The starting design is a 70-residue helical minibinder modelled against glycerol-3-phosphate cytidylyltransferase.

Target sequence: MKTQRIGITFSSFDLLHAGHIKMLEEAKTVCDYLIVGLQIDPSHDRPNKNKPSQTIVERYIQLKAVNAVDEIIPYYTEEDLLDILKSFVIDVRIIGDDYMDKDFTGKKYCEEKGIEIFYNKRDHRFSTSDLRRRIYEAEKEKYSKAEPVK

Starting binder: DDDDEEKLKKKIEKMKKDPKIKKLAKKINPKGNGKKALKFLLSSYLLMMAANGEFDEFEELMKLVKKKYK

Predicted structure:
């Protein structure tokens, strides 16, 4: 009989920020072993998604340093995501609470197989979009201040 | 080329025998089933090796793993 709960969460984890850390720490409160499905390039099969700014190796190294993360499995597509759920013993699927009222890949499968779905709390103070915006504005301001006064 | 592809295939076969893959499989795939499970276990191992600086060919090796275990 299995005594360890295995959890999984899926994301690109591009531009790892405080919000990602808080979500991973919360995810680890509902499982004993946390697997991160690390999406190599979301734009591969969803062209409206951004290509990651960081390489897969950079994102792996950063995630490996997060204490909550026990294993990292890379994947490309939504079909790969579903195949991972079918291929391994998974007890809980962790996904952001903004998906609570939405369909998502693997939802029906988790419900049919008795895989718990845990809706992870999102701290809206931190996001990749906001981080990108702040970086852009800082670089724009720096460039303007760098103009010669002479 | 054909020689380069054959070298990569031999590297993949060697990795399948690595004790680290067997340990991970016992934890998350204890039933030992599924050709697709091995694909993802090898992918995880390849990424670890690339992160450790063991090679630069992550994408090339991933293409072969996906082809072989599709």
């Amino acid at each position: 009989m299995k005594t360890q709960r295995i959890g999984i969460t899926f994301s690109s984890f591009d531009l790892l920020h405080a919000g990602h850390i808080k979500m991973l720490e919360e995810a680890k409160t509902v499982c004993d072993y946390l697997i991160v499905g690390l999406q190599i390039d979301p734009s591969h099969d969803r062209p409206n998604k951004n290509k990651p700014s960081q390489t897969i190796v950079e994102r792996y190294i950063q995630l490996k340093a997060v204490n909550a993360v026990d294993e990292i499995i890379p994947y490309y597509t939504e079909e790969d995501l579903l195949d991972i759920l079918k291929s391994f013993v998974i007890d809980v699927r962790i996904i952001g609470d903004d998906y609570m009222d939405k369909d998502f890949t693997g939802k029906k499968y988790c419900e049919e197989k008795g895989i718990e779905i845990f809706y992870n709390k999102r701290d809206h103070r931190f996001s990749t979009s906001d981080l990108r915006r702040r970086i852009y504005e800082a670089e724009k301001e720096k460039y303007s201040k760098a103009e010669p006064v002479k | 080329d054909d020689d380069d592809e054959e070298k990569l295939k031999k590297k993949i076969e060697k990795m399948k025998k690595d004790p680290k893959i067997k340990k991970l499989a016992k934890k998350i795939n204890p039933k030992g089933n599924g050709k697709k499970a091995l694909k993802f276990l090898l992918s995880s191992y390849l990424l670890m090796m690339a992160a450790n600086g063991e090679f630069d060919e992550f994408e090339e090796l991933m293409k072969l793993v996906k082809k072989k275990y599709k």

The binder's third helix lies across a largely hydrophobic patch that includes target I56, Y60, I73, P74 and F88. Its second helix and the following loop reach target Q4, Y33 and V89, while its fourth helix meets target I40 and Y76. All structures and binding outcomes here are predictions, with no measurements behind them. Each trial alters the current lead, initially the starting design.

Trial 1. Binder L41, in helix 3, rests against target F88. Is the L41D variant predicted to bind more tightly than the current lead?

Result: No, far less tightly. No reliable bound arrangement emerges, probably because a charged carboxylate is costly to bury against an aromatic ring.

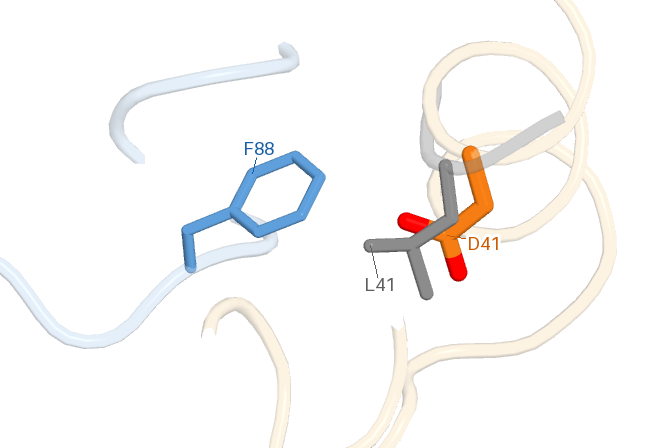
L41D beside target F88, with the old side chain gray, the new one orange and target residues blue. The close-ups each come from a single predicted structure, whose polar contacts are dashed; the text goes by what most predictions agree on, which may be fewer bonds.

Trial 2. Binder L47, in helix 3, nestles among target I56, V57, Y60 and P74. Does L47F leave predicted binding intact?

Result: Yes, essentially untouched. The ring exchanges target V57 for I40, while binder S44 and F58 lose some packing. Gains and losses may cancel.

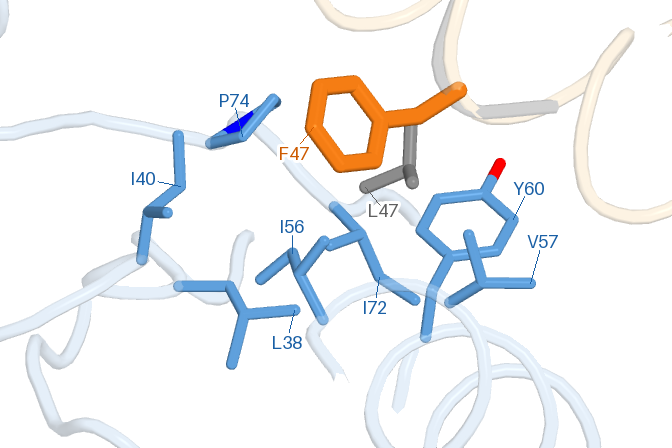
L47F among target I40, I56, V57, Y60 and P74.

Trial 3. If you tried L47Y at that same hydrophobic site, what predicted outcome would you anticipate?

Result: An improvement, and L47Y enters the current lead. Tyrosine touches the same target residues as phenylalanine did. Binder L24 gains target Y33, while binder S43, S44 and F58 lose some packing. No hydrogen bond appears for the hydroxyl, leaving the advantage unexplained.

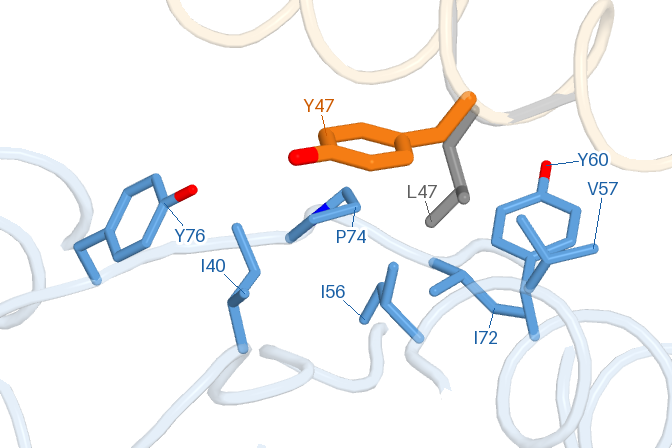
L47Y among target I40, I56, V57, Y60 and P74.

Trial 4. Binder A50, in helix 3, only grazes target V57. Is the A50S variant expected to bind more tightly than the current lead?

Result: No, far less tightly, with no dependable placement on the target. So faint a contact hardly explains this, though serine may weaken the helix or add polarity to a greasy spot.

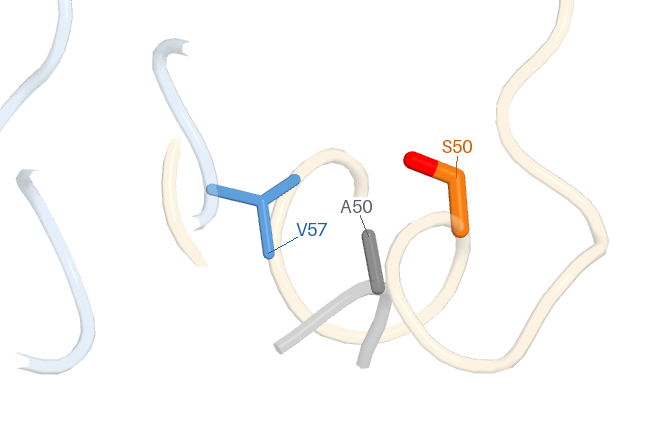
A50S beside target V57.

Trial 5. Binder S44, in helix 3, hydrogen-bonds to the backbone of target I72. Does S44A leave modelled binding intact?

Result: Yes, essentially untouched, and the current lead keeps serine. Alanine merely brushes target Y60, I72, I73 and P74, suggesting that the hydrogen bond is dispensable.

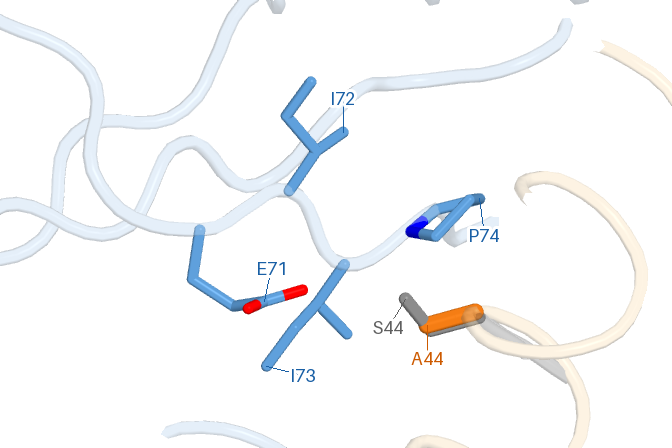
S44A beside target E71, I72, I73 and P74.

Trial 6. Binder K36, in helix 3, lies against target D83 and forms a salt bridge with it. What would you expect K36R to do to predicted binding?

Result: A decline. Arginine keeps both the packing and the salt bridge, so the contacts do not reveal why.

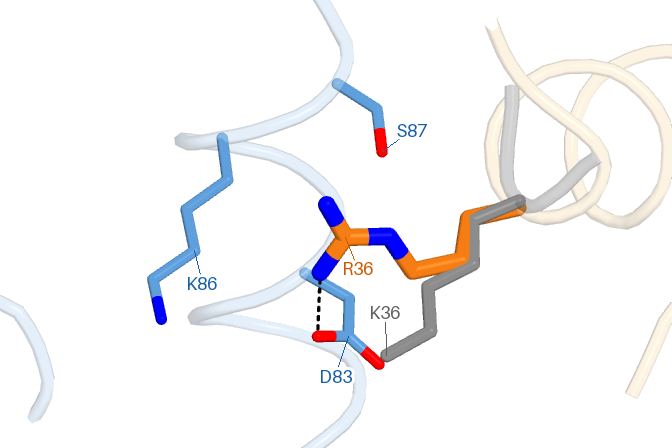
K36R near target D83, K86 and S87.

Trial 7. In helix 3, binder A37 touches target F88, and binder F40 sits among target I73, D80, D83, I84 and F88. Binder K66, in helix 4, skims target Y76. Is A37H+F40D+K66W predicted to bind more tightly than the current lead?

Result: No, far less tightly, and the complex becomes uncertain. F40D is a plausible cause, putting negative charge near target aspartates in place of a well-packed ring, but its effect is not isolated.

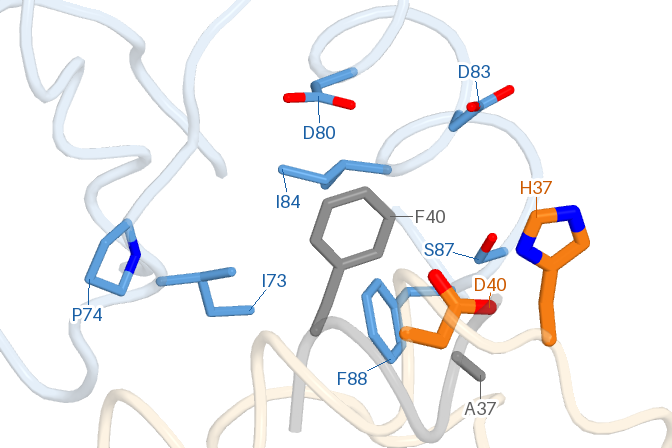
F40D and A37H laid onto the earlier design's pose, near target I73, D80, D83, I84 and F88.

Trial 8. Binder A51, in helix 3, fits against target Y60 and I61. Does A51L leave predicted binding intact?

Result: No, it impairs binding severely. Leucine keeps both neighbours and reaches target K64, but binder L24 loses target Y33 and binder Y47 loses target I40. The added bulk may shift the binder out of its seat.

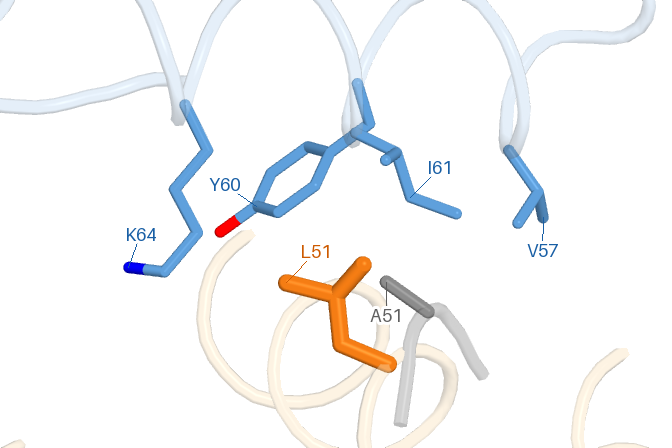
A51L beside target V57, Y60, I61 and K64.

Trial 9. Binder K27, in helix 2, hydrogen-bonds to target Q4 and leans on target Y33. Binder S44 bonds to the target I72 backbone, and binder A50 grazes target V57. What predicted outcome would you anticipate for K27R+S44E+A50T?

Result: A steep decline, with no trustworthy bound structure. Glutamate may be repelled by target E71, and threonine may repeat serine's problem at binder position 50, but the blame cannot be apportioned.

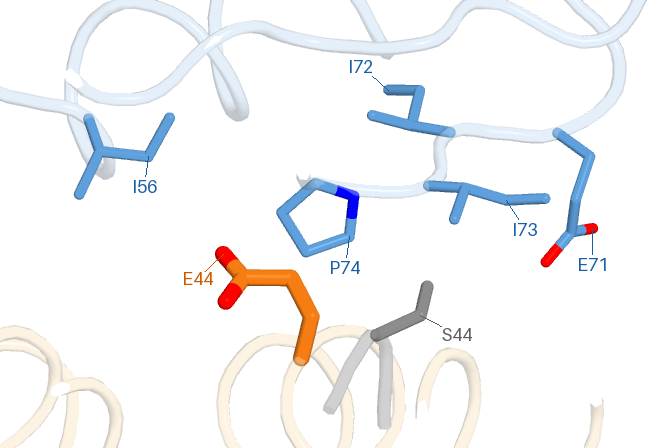
S44E near target E71, I72, I73 and P74.

Trial 10. Binder L41 touches target F88, binder A51 meets target Y60 and I61, and neighbouring binder N52 has no lasting target contact. Is L41V+A51S+N52S expected to bind more tightly than the current lead?

Result: No, far less tightly. The shorter valine no longer holds target F88, while each serine keeps its predecessor's contact pattern. Binder L24 and I28 also lose packing. Weaker hydrophobic coverage may be responsible, though no substitution is tested alone.

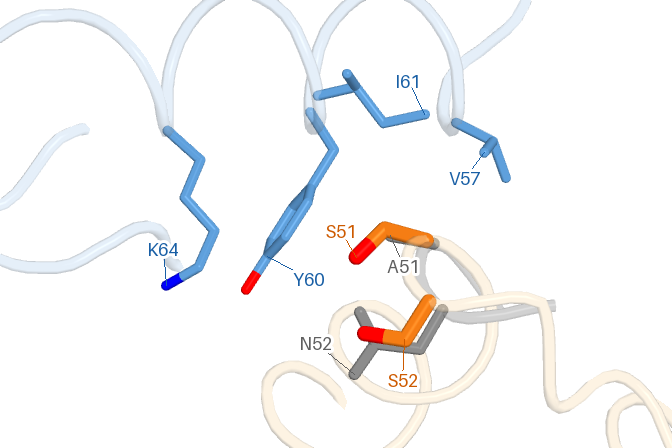
A51S and N52S near target V57, Y60, I61 and K64.

Trial 11. Binder L24, in helix 2, touches target Y33 and E71. Binder F40 fills the site between target I73, D80, D83, I84 and F88, and binder N52 has no steady partner. Does L24W+F40L+N52H leave modelled binding intact?

Result: No, it impairs binding severely. Tryptophan hydrogen-bonds to target E71 but loses Y33, leucine loses target D80 and D83, and histidine finds no partner. Contacts around binder residues 27 to 29 also rearrange. An underfilled site at position 40, crowding at 24, or both could contribute.

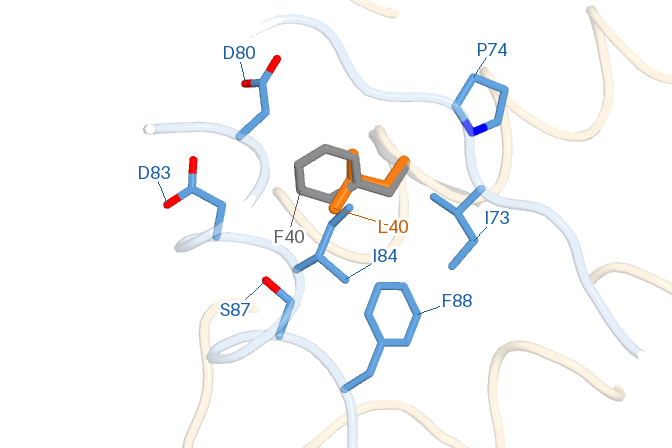
F40L among target I73, D80, D83, I84 and F88.

Trial 12. Binder S44 bonds to the backbone of target I72. If you tried S44D alone, what would you expect of predicted binding?

Result: A steep decline, with no convincing docked position. Since alanine is tolerated, the likely trouble is negative charge in a confined space near target E71.

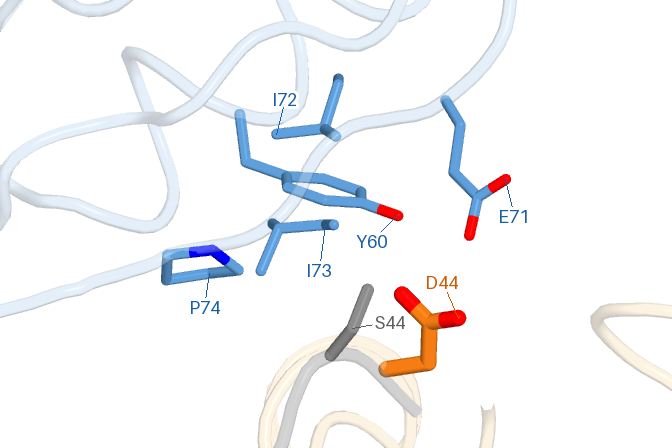
S44D near target Y60, E71, I72, I73 and P74.

Trial 13. Binder K23, in helix 2, and F55, in helix 4, have no persistent target contacts, while binder K27 engages target Q4 and Y33. Is K23R+K27H+F55E predicted to bind more tightly than the current lead?

Result: Yes, more tightly, and all three substitutions are carried forward. Arginine lies on target Y33 and forms a salt bridge with target D70. Histidine retains target Q4 and Y33, adding packing on I6 and a backbone hydrogen bond with V89. Glutamate makes no steady contact. Binder L24 trades target Y33 for I35, I73 and F88, while binder I28 loses target I6 and I35. Better seating of helix 2 may explain the gain, but the credit belongs to the set.

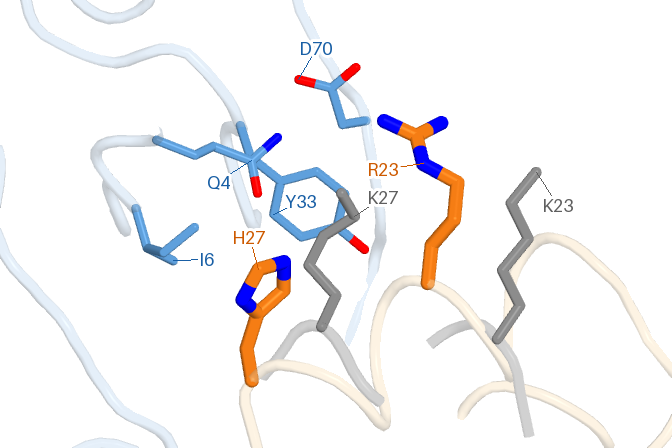
K27H and K23R near target Q4, I6, Y33 and D70.

Trial 14. Binder I28, in the loop after helix 2, touches target F88. Does I28V leave predicted binding intact?

Result: Yes, essentially untouched, and isoleucine stays. Valine still reaches target F88, so the extra carbon seems to matter little.

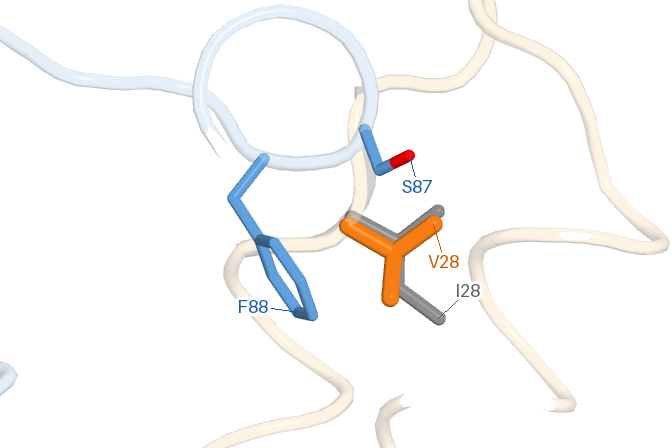
I28V beside target S87 and F88.

Trial 15. Binder S44 now hydrogen-bonds to target E71 as well as the I72 backbone. What predicted outcome would you anticipate for S44A in this setting?

Result: Essentially no change, and serine stays. Alanine gives up both bonds and lightly touches target Y60, E71, I72 and P74. A small, uncharged side chain appears sufficient.

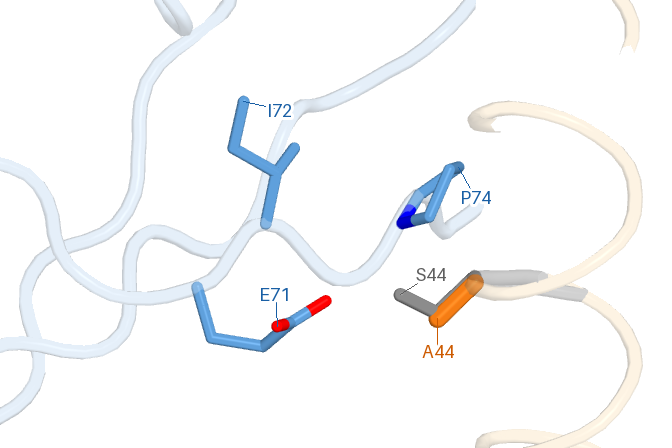
S44A beside target E71, I72 and P74.

Trial 16. Binder Y47 now lies against target I56, Y60 and P74. Is the Y47F variant expected to bind more tightly than the current lead?

Result: No, about as tightly, so tyrosine stays. Phenylalanine adds target I40, while binder R23, S44 and M48 lose contact with target Y33, E71 and Y60, respectively. The hydroxyl seems unnecessary here.

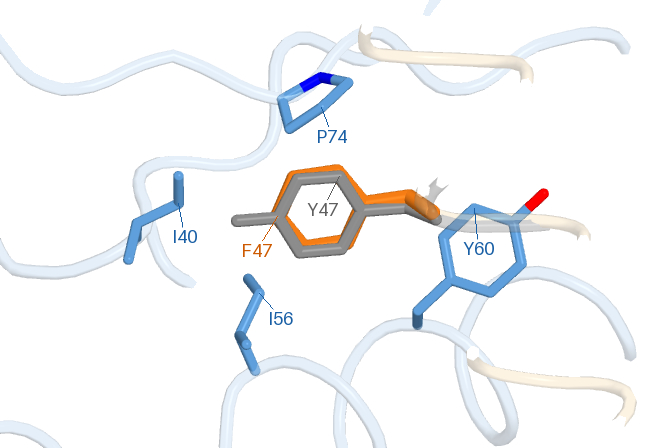
Y47F among target I40, I56, Y60 and P74.

Trial 17. With binder Y47 still against target I56, Y60 and P74, does Y47L leave predicted binding intact?

Result: Yes, and it improves it, so leucine returns to the current lead. It keeps the same neighbours. Binder S43 gains target P74 and binder M62 gains target Y76, although binder M48 loses target Y60. This reverses the preference in trial 3, suggesting that the best fit here depends on the rest of the binder.

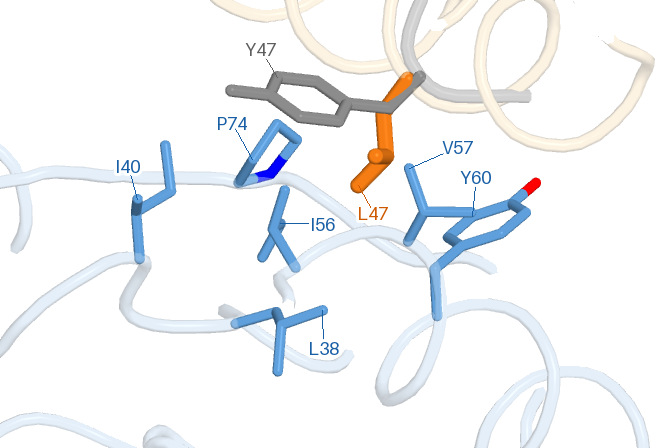
Y47L among target I40, I56, V57, Y60 and P74.

The best design overall differs from the start by K23R+K27H+F55E. It is predicted to bind far better, with a confidently modelled interface.

Final binder: DDDDEEKLKKKIEKMKKDPKIKRLAKHINPKGNGKKALKFLLSSYLLMMAANGEEDEFEELMKLVKKKYK

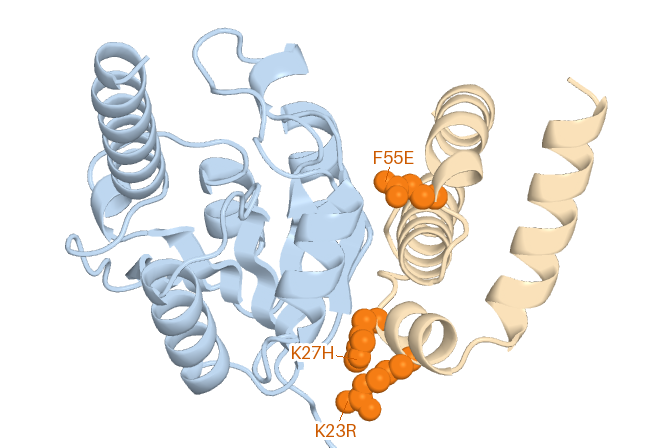
The final complex, with the target pale blue, the binder pale orange and side chains that differ from the start as orange spheres.

For this target, the predictions favor a hydrophobic face on binder helix 3: L41 against target F88, a large ring such as F40 beside target I73 and I84, and a nonpolar or aromatic residue at 47 against target I56, Y60 and P74, with leucine preferred in the final setting. Small side chains belong between and beside these, serine or alanine at binder 44 and alanine at 50 and 51. At the rim, the predictions favor binder K36 facing target D83, and R23 and H27 near target Y33, a pair tested only together with E55. They argue against aspartate at binder 41 or 44, serine at 50, leucine at 51 and arginine at 36. Changes at binder 40 fare poorly too, though only ever in combination with others.